The binder covers a patch on UPF0102 protein ACD_44C00156G0004, a bacterial protein. The patch takes in a strand near the end of the target chain, the tail that follows it, and a neighbouring loop and helix. The binder is a 64-residue miniprotein, mostly helical, with one short strand.

Target sequence: MGKLLLFLKKKFKWDRCLSKTLITKKIKGDMAEKIAADFLKKQGLRLLQSQFRTRLGEIDLIMQDDVTLVFVEVRFRSNTTYRSPEESIDGRKQKRIIHAAYAYLSRKKLSEDTTPCRFDVLALSGSLNKPSITWIKDAFD

Starting binder: MREEDYRRMVELLGPELAEKYRRMLEAAAASGGIYDYSAFTREEKRALHRAHRRHPRVLRRAAQ

Folding the sequences together gives this model.
């Protein structure tokens, strides 16, 4: 019954290939977030927290820009350059990011009425060794 | 920005929003990729997103 062993070898190879793809996507996402955080630090912002997650949404980076809390969405596209700023803004994720921002304010006991906040997008494209960086400030609310 | 592209933006966005968008694009070119939407209201941001979804070639060309 060599067919069963051959089937298991094909399935096992396919599963390993899929697993390598998922690991590569996570590594690239983590690299993009680190590049984004380092870029924003060089712009004078201070990193408060990364990968803040809730049941209803998540925020990639939370930065401080003087008195303003900045909630940052990091985007990366390896095969495409962004041609306009709106191509980097994803309306479907906005509500989840806003929900997570409210959760962050609540957890820190900060009032949304008295805490200056904004939502930025940092879009990286091309090679992670030399990414093209686009910073979209106050992209949505 | 070319005059033809600006006129098409005025048709899609109205003159006030088109001029605000033009100014932001010019500032972004000068800064090497910083697009600051702080001068736009919530409704203006929504109008820009809708225009890009409905007329992507017009707005892409204007942003180049």
């Amino acid at each position: 019954m060599g067919k069963l062993l051959l089937f298991l070898k094909k399935k096992f190879k396919w599963d390993r290939c899929l697993s390598k793809t998922l690991i590569t996507k996570k590594i690239k996402g983590d690299m993009a977030e680190k590049i984004a955080a380092d870029f924003l630090k060089k712009q004078g912002l201070r990193l408060l927290q990364s990968q803040f997650r809730t049941r209803l949404g998540e925020i990639d980076l939370i930065m401080q820009d003087d008195v303003t809390l900045v909630f940052v969405e990091v985007r990366f596209r390896s095969n495409t350059t962004y041609r306009s700023p709106e191509e980097s803004i994803d309306g479907r994720k906005q509500k989840r990011i806003i929900h997570a921002a409210y959760a962050y304010l609540s957890r820190k006991k900060l009032s949304e009425d008295t805490t200056p906040c904004r939502f930025d997008v940092l879009a990286l494209s091309g090679s992670l060794n030399k990414p093209s960086i686009t910073w979209i400030k106050d992209a949505f609310d | 920005m070319r005059e033809e592209d600006y006129r098409r933006m005025v048709e899609l966005l109205g003159p006030e929003l088109a001029e605000k968008y033009r100014r932001m694009l010019e500032a972004a070119a000068a800064s090497g990729g910083i697009y600051d939407y702080s001068a736009f209201t919530r409704e203006e941001k929504r109008a820009l997103h809708r225009a890009h979804r409905r007329h992507p070639r017009v707005l892409r060309r204007a942003a180049q």

In the starting complex, the binder's strand (I34 to D36) runs alongside target W135 to K137, held by backbone hydrogen bonds. Binder helices 2 and 4 approach the target around R83 to E87, and helix 3 extends from there to the tail at D138 and D141. All the structures and effects below come from a structural model, so treat them as likely but unverified predictions. Each mutant is compared with the parent sequence, meaning the best design up to that point.

## Mutant 1: K45Y

Binder K45, in helix 3, forms salt bridges with target D138 and D141. It also packs against D138 and hydrogen bonds to its backbone.

For K45Y, predicted affinity is far lower than for the parent sequence. The model cannot place this binder with confidence, so there are no new contacts to interpret. The likely problem is that tyrosine puts a neutral, bulky ring where the acidic tail had a flexible, positively charged partner.

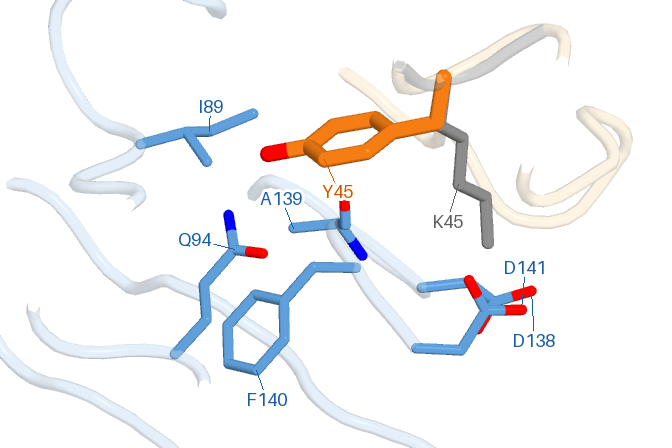
K45Y near target D138, F140 and D141, with the old side chain in gray, the new one in orange and target residues in blue. In every panel, a dashed line is a polar contact in that particular model; the text counts only contacts that most of the models share.

## Mutant 2: L59K

Binder L59, in helix 4, only grazes target S84.

Relative to the parent sequence, predicted binding deteriorates sharply. The lysine finds no lasting contact with the target, and the adjacent binder R60 loses its salt bridge to target E87. Since the leucine does so little directly, the effect is probably indirect: it may help position helix 4 in a way that a charged side chain cannot.

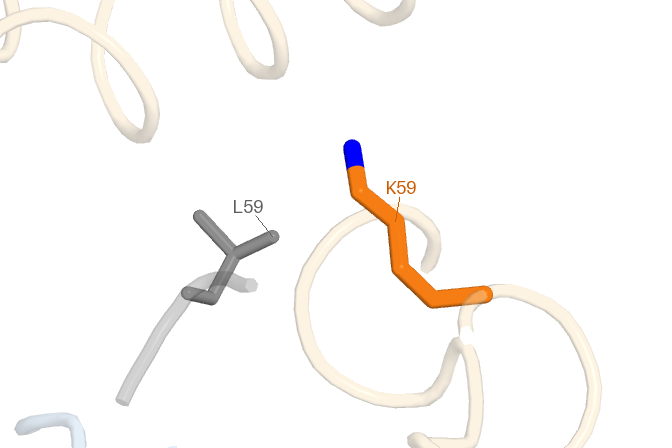
L59K in close-up, with no target residue near enough to be drawn.

## Mutant 3: Y35M

Y35 sits in the middle of the binder's strand. Its backbone hydrogen bonds to target W135 and K137, and it packs against target P85, T134 and I136.

With Y35M, predicted binding goes down. Methionine keeps the backbone pairing and the packing on T134 and I136, but no longer reaches P85. A broad, rigid ring probably covers this largely nonpolar surface better than a thin, flexible chain.

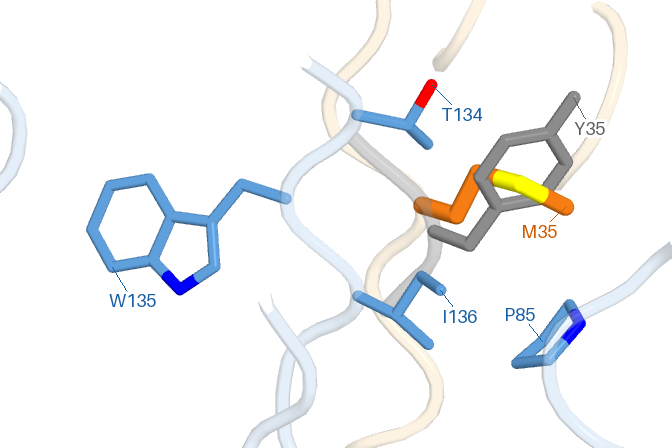
Y35M with target P85, T134, W135 and I136.

## Mutant 4: Y21R

Binder Y21, in helix 2, makes a hydrogen bond to target E86.

The Y21R variant has higher predicted affinity than the parent sequence. Arginine turns the hydrogen bond into a salt bridge with E86, and a positive charge is a natural fit for that carboxylate. Farther away, binder A63 now packs on target Y82 and makes a backbone hydrogen bond to it, which may also contribute. Y21R is carried forward into the parent sequence.

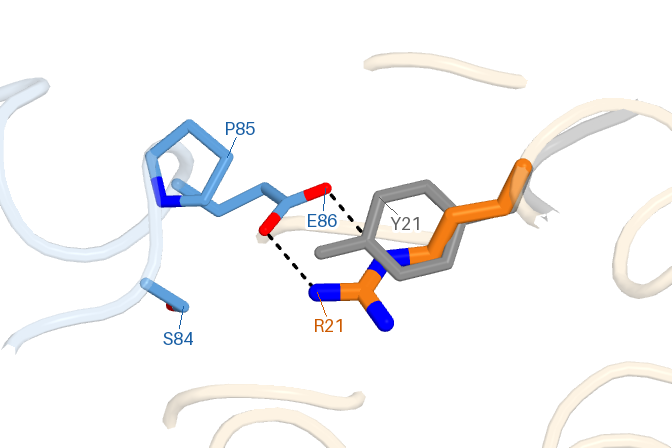
Y21R with target S84, P85 and E86.

## Mutant 5: R42L

Binder R42, early in helix 3, rests against target D141.

Against the parent sequence, modelled binding deteriorates badly. Leucine makes no stable contact with the target, and the binder shifts its position. Binder H49 comes off target I89, binder R60 loses its salt bridge to target E87, and binder A63 loses its hydrogen bond to target Y82. Although R42 shows no salt bridge, its charge may help hold helix 3 against the acidic tail.

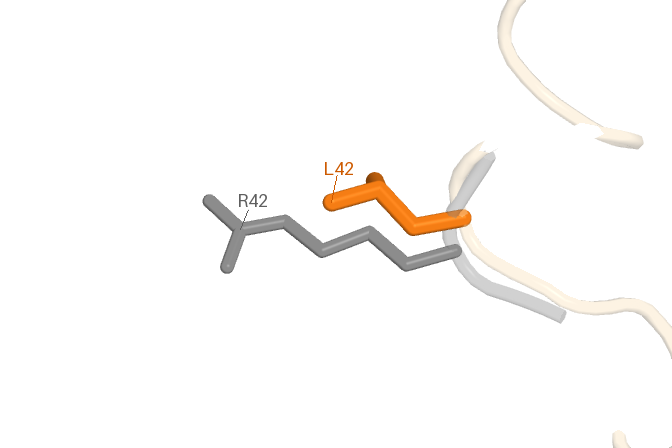
R42L in close-up, with no target residue within drawing distance.

## Mutant 6: R42M

The same binder arginine, lying against target D141, now becomes methionine, which is also long and unbranched.

Predicted binding goes down a long way. Methionine does pack on D141, although the contact between binder H49 and target I89 is lost. So reaching D141 is not enough. Leucine and methionine both lack the positive, polar tip of arginine, which is probably what matters here.

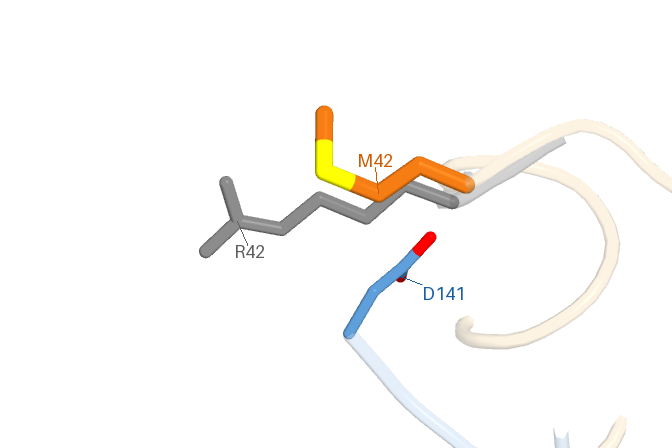
R42M beside target D141.

## Mutant 7: Y35M

This mutation returns, now on the parent sequence carrying R21. Binder Y35 again packs on target P85, T134 and I136 and pairs with the backbone of W135 and K137.

The variant's computed affinity is lower than that of the parent sequence. This time methionine keeps all of those contacts, and binder L48 gains packing on target E86. The contacts therefore don't explain the drop, and losing P85 cannot be the whole story in mutant 3. The ring may give a closer fit or a steadier strand.

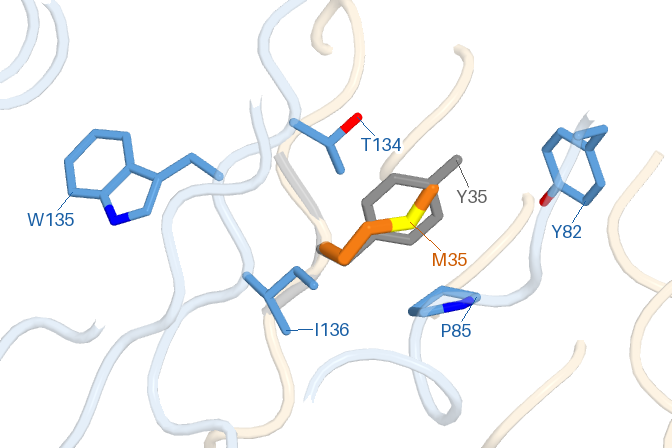
Y35M with target Y82, P85, T134, W135 and I136.

## Mutant 8: S38F

Binder S38, in the loop just after the strand, lies against target D138.

Relative to the parent sequence, binding is predicted to deteriorate severely. No reliable binding arrangement emerges for the mutant. A plausible reading is that a small polar residue suits this spot, whereas a large hydrophobic ring crowds the aspartate or distorts the loop.

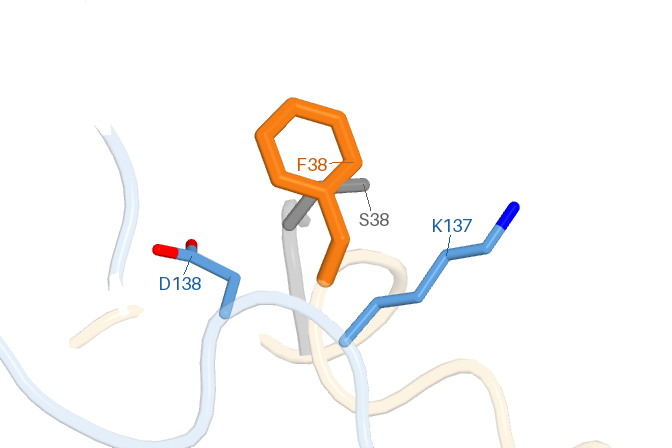
S38F with target K137 and D138.

## Mutant 9: K45Y

K45Y is also repeated with R21 present. Here binder K45 still forms salt bridges with target D138 and D141 and hydrogen bonds to the D138 backbone.

Expected binding drops steeply, and once again the binder's placement is uncertain. The added salt bridge at target E86 apparently cannot make up for removing the lysine from the tail.

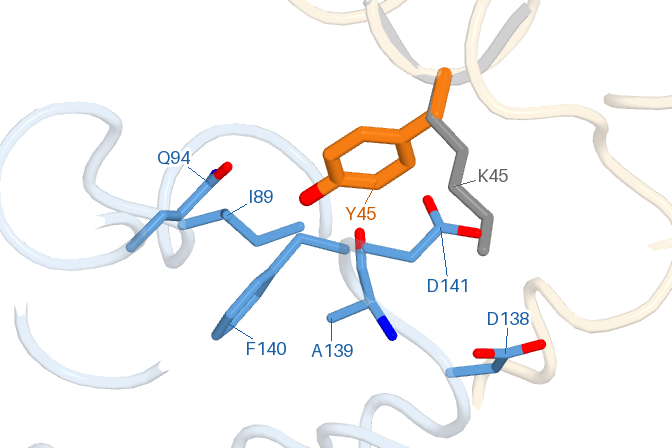
K45Y near target I89, Q94 and D138 to D141.

## Mutant 10: H52N

Binder H52, further along helix 3, hydrogen bonds to target S84 and packs on S84, E86 and E87.

For H52N, predicted affinity is higher than for the parent sequence. Asparagine packs on E86 and E87 but gives up the contacts with S84, so the gain has no obvious new interaction behind it. Perhaps a smaller polar side chain sits more comfortably against the glutamates. H52N joins Y21R in the parent sequence.

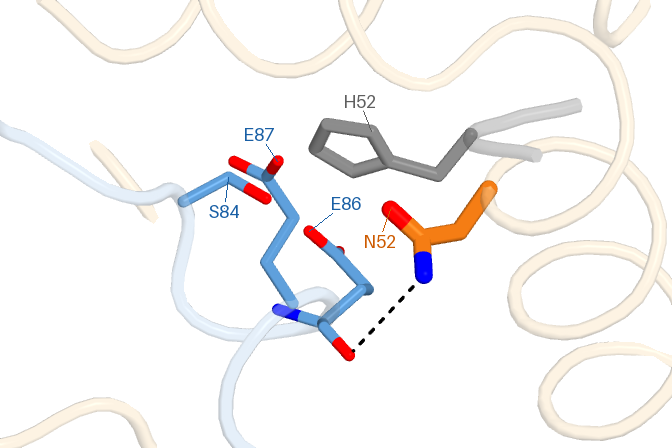
H52N with target S84, E86 and E87.

## Mutant 11: N52F

The newly placed binder N52 packs on target E86 and E87.

Compared with the parent sequence, predicted binding deteriorates. Phenylalanine touches both glutamates and restores packing on target S84, but it covers polar groups without offering them hydrogen bonds. Asparagine comes out ahead of both histidine and phenylalanine, which suggests that compact and polar suits this position better than a ring.

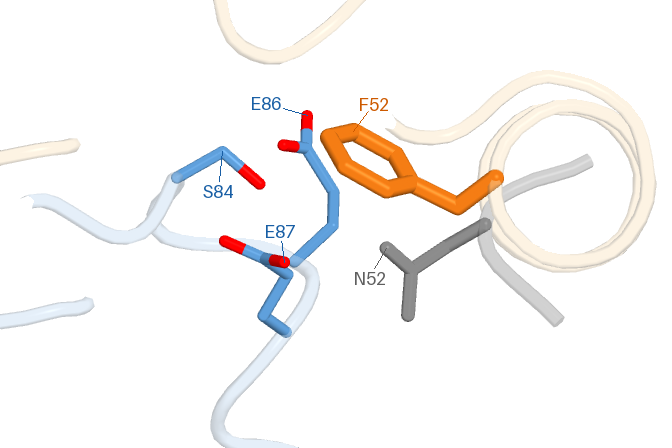
N52F with target S84, E86 and E87.

## Mutant 12: K45I

In the current parent sequence, binder K45 packs on target D138 and F140, hydrogen bonds to the D138 backbone, and forms salt bridges with D138 and D141.

With K45I, modelled binding falls a long way, and the model settles on no trustworthy complex. Isoleucine is much smaller than tyrosine yet fares similarly, so bulk alone is an unlikely explanation. What both lack is the charged amine that engages the aspartates.

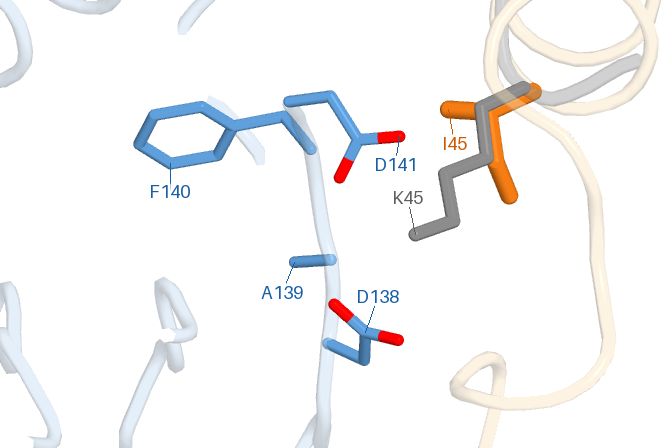
K45I near target D138, A139, F140 and D141.

## Mutant 13: G33F

Binder G33, in the loop leading into the strand, makes a backbone hydrogen bond with target W135.

The G33F variant has far lower predicted affinity than the parent sequence, and its position on the target is unresolved. Phenylalanine could in principle make the same backbone bond. However, glycine allows backbone angles that other residues disfavor, and the turn into the strand may depend on them.

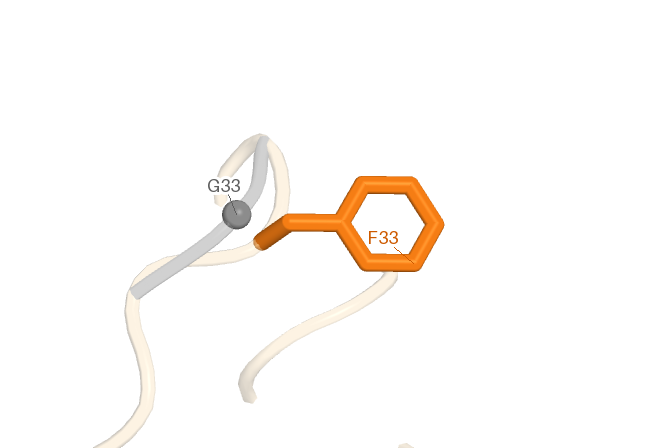
G33F in close-up, with no target residue close enough to appear.

## Mutant 14: S38G

In this parent sequence, binder S38 only brushes target K137 and D138.

Relative to it, predicted binding deteriorates. Glycine makes a backbone hydrogen bond with K137, and its neighbours rearrange. Binder Y35 gains a hydrogen bond to target E86, and binder Y37 gains packing on target I89 and A139. Meanwhile binder I34, Y35 and Y37 lose their packing on target K137, T134 and P85, respectively.

The added flexibility may let the strand slip out of its better fit. With phenylalanine also unfavorable, the position seems to prefer a small side chain to either a large one or none.

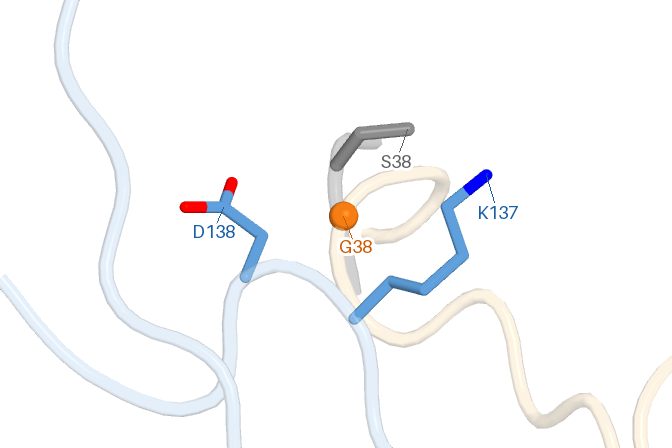
S38G with target K137 and D138.

## Mutant 15: G33M

Binder G33, whose backbone hydrogen bonds to target W135, is now given a slimmer, more flexible side chain than phenylalanine.

Predicted binding goes down drastically, again without a dependable placement. Similar results from such different shapes suggest that the loop needs glycine's backbone freedom or has little room for a side chain. Small replacements are untested.

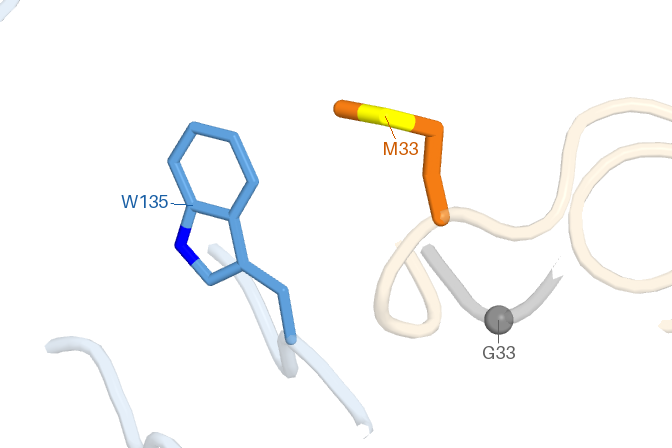
G33M near target W135.

## Mutant 16: R60I

Binder R60, in helix 4, packs on target Y82 and forms a salt bridge with target E87.

For R60I, computed affinity is lower than for the parent sequence. Isoleucine packs on Y82 and S84, and binder N52 gains a hydrogen bond to target S84. But the salt bridge is gone, as are the packing of binder H49 on target I89 and the hydrogen bond from binder A63 to target Y82. Hydrophobic contact seems a poor trade for the charge pairing at E87.

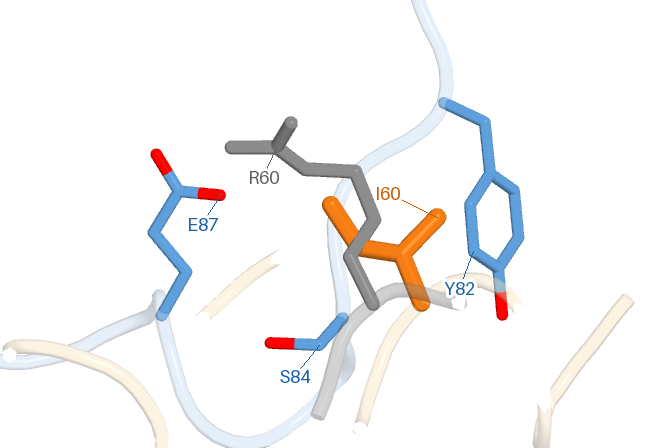
R60I with target Y82, S84 and E87.

## Mutant 17: L25I

Binder L25, in helix 2, makes only glancing contact with target P85 in the parent sequence.

Predicted binding stays about the same. Isoleucine has no persistent contact with the target, so the light touch on P85 probably contributes little. The parent sequence keeps its leucine.

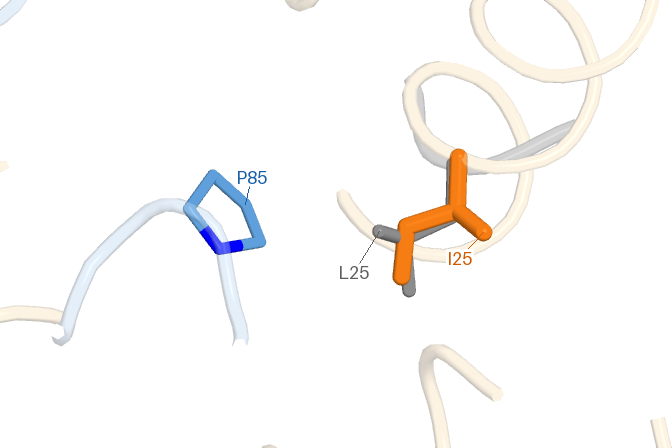
L25I near target P85.

## What the target wants from a binder

The best design is Y21R/H52N, which is predicted to bind far better than the starting binder and has a confidently modelled interface.

Final binder: MREEDYRRMVELLGPELAEKRRRMLEAAAASGGIYDYSAFTREEKRALHRANRRHPRVLRRAAQ

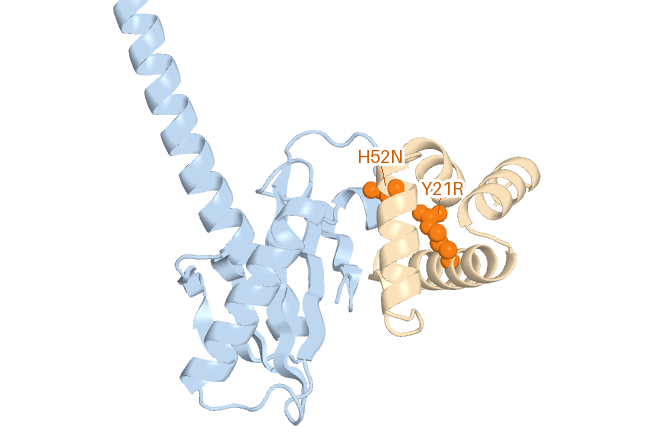
The whole final complex, with the target in pale blue, the binder in pale orange and the mutated side chains, R21 and N52, as orange spheres.

The predictions favor a binder that pairs with the target's strand and meets the acidic residues nearby with positive charge. Binder G33, Y35 and Y37 supply the backbone hydrogen bonds to target W135 and K137, while binder I34 and D36 add packing. Glycine is preferred at binder position 33, tyrosine over methionine at 35, and a small residue such as serine at 38. Binder Y37, which packs on target P85, E86 and I136, is well connected but untested.

At the target's tail, the model favors binder K45 against D138 and D141, with binder R42 beside D141. At the other acidic patch, it favors binder R21 for target E86 and binder R60 for target E87, with the compact, polar binder N52 lying against both glutamates. Binder position 25 accepts leucine or isoleucine.

The changes to avoid, going by these predictions, are hydrophobic or aromatic replacements for the binder's basic residues at 42, 45 and 60, large side chains at 33 or 38, glycine at 38, and rings at 52. Lysine at 59 is also strongly disfavored, a reminder that a residue can matter even when it hardly contacts the target.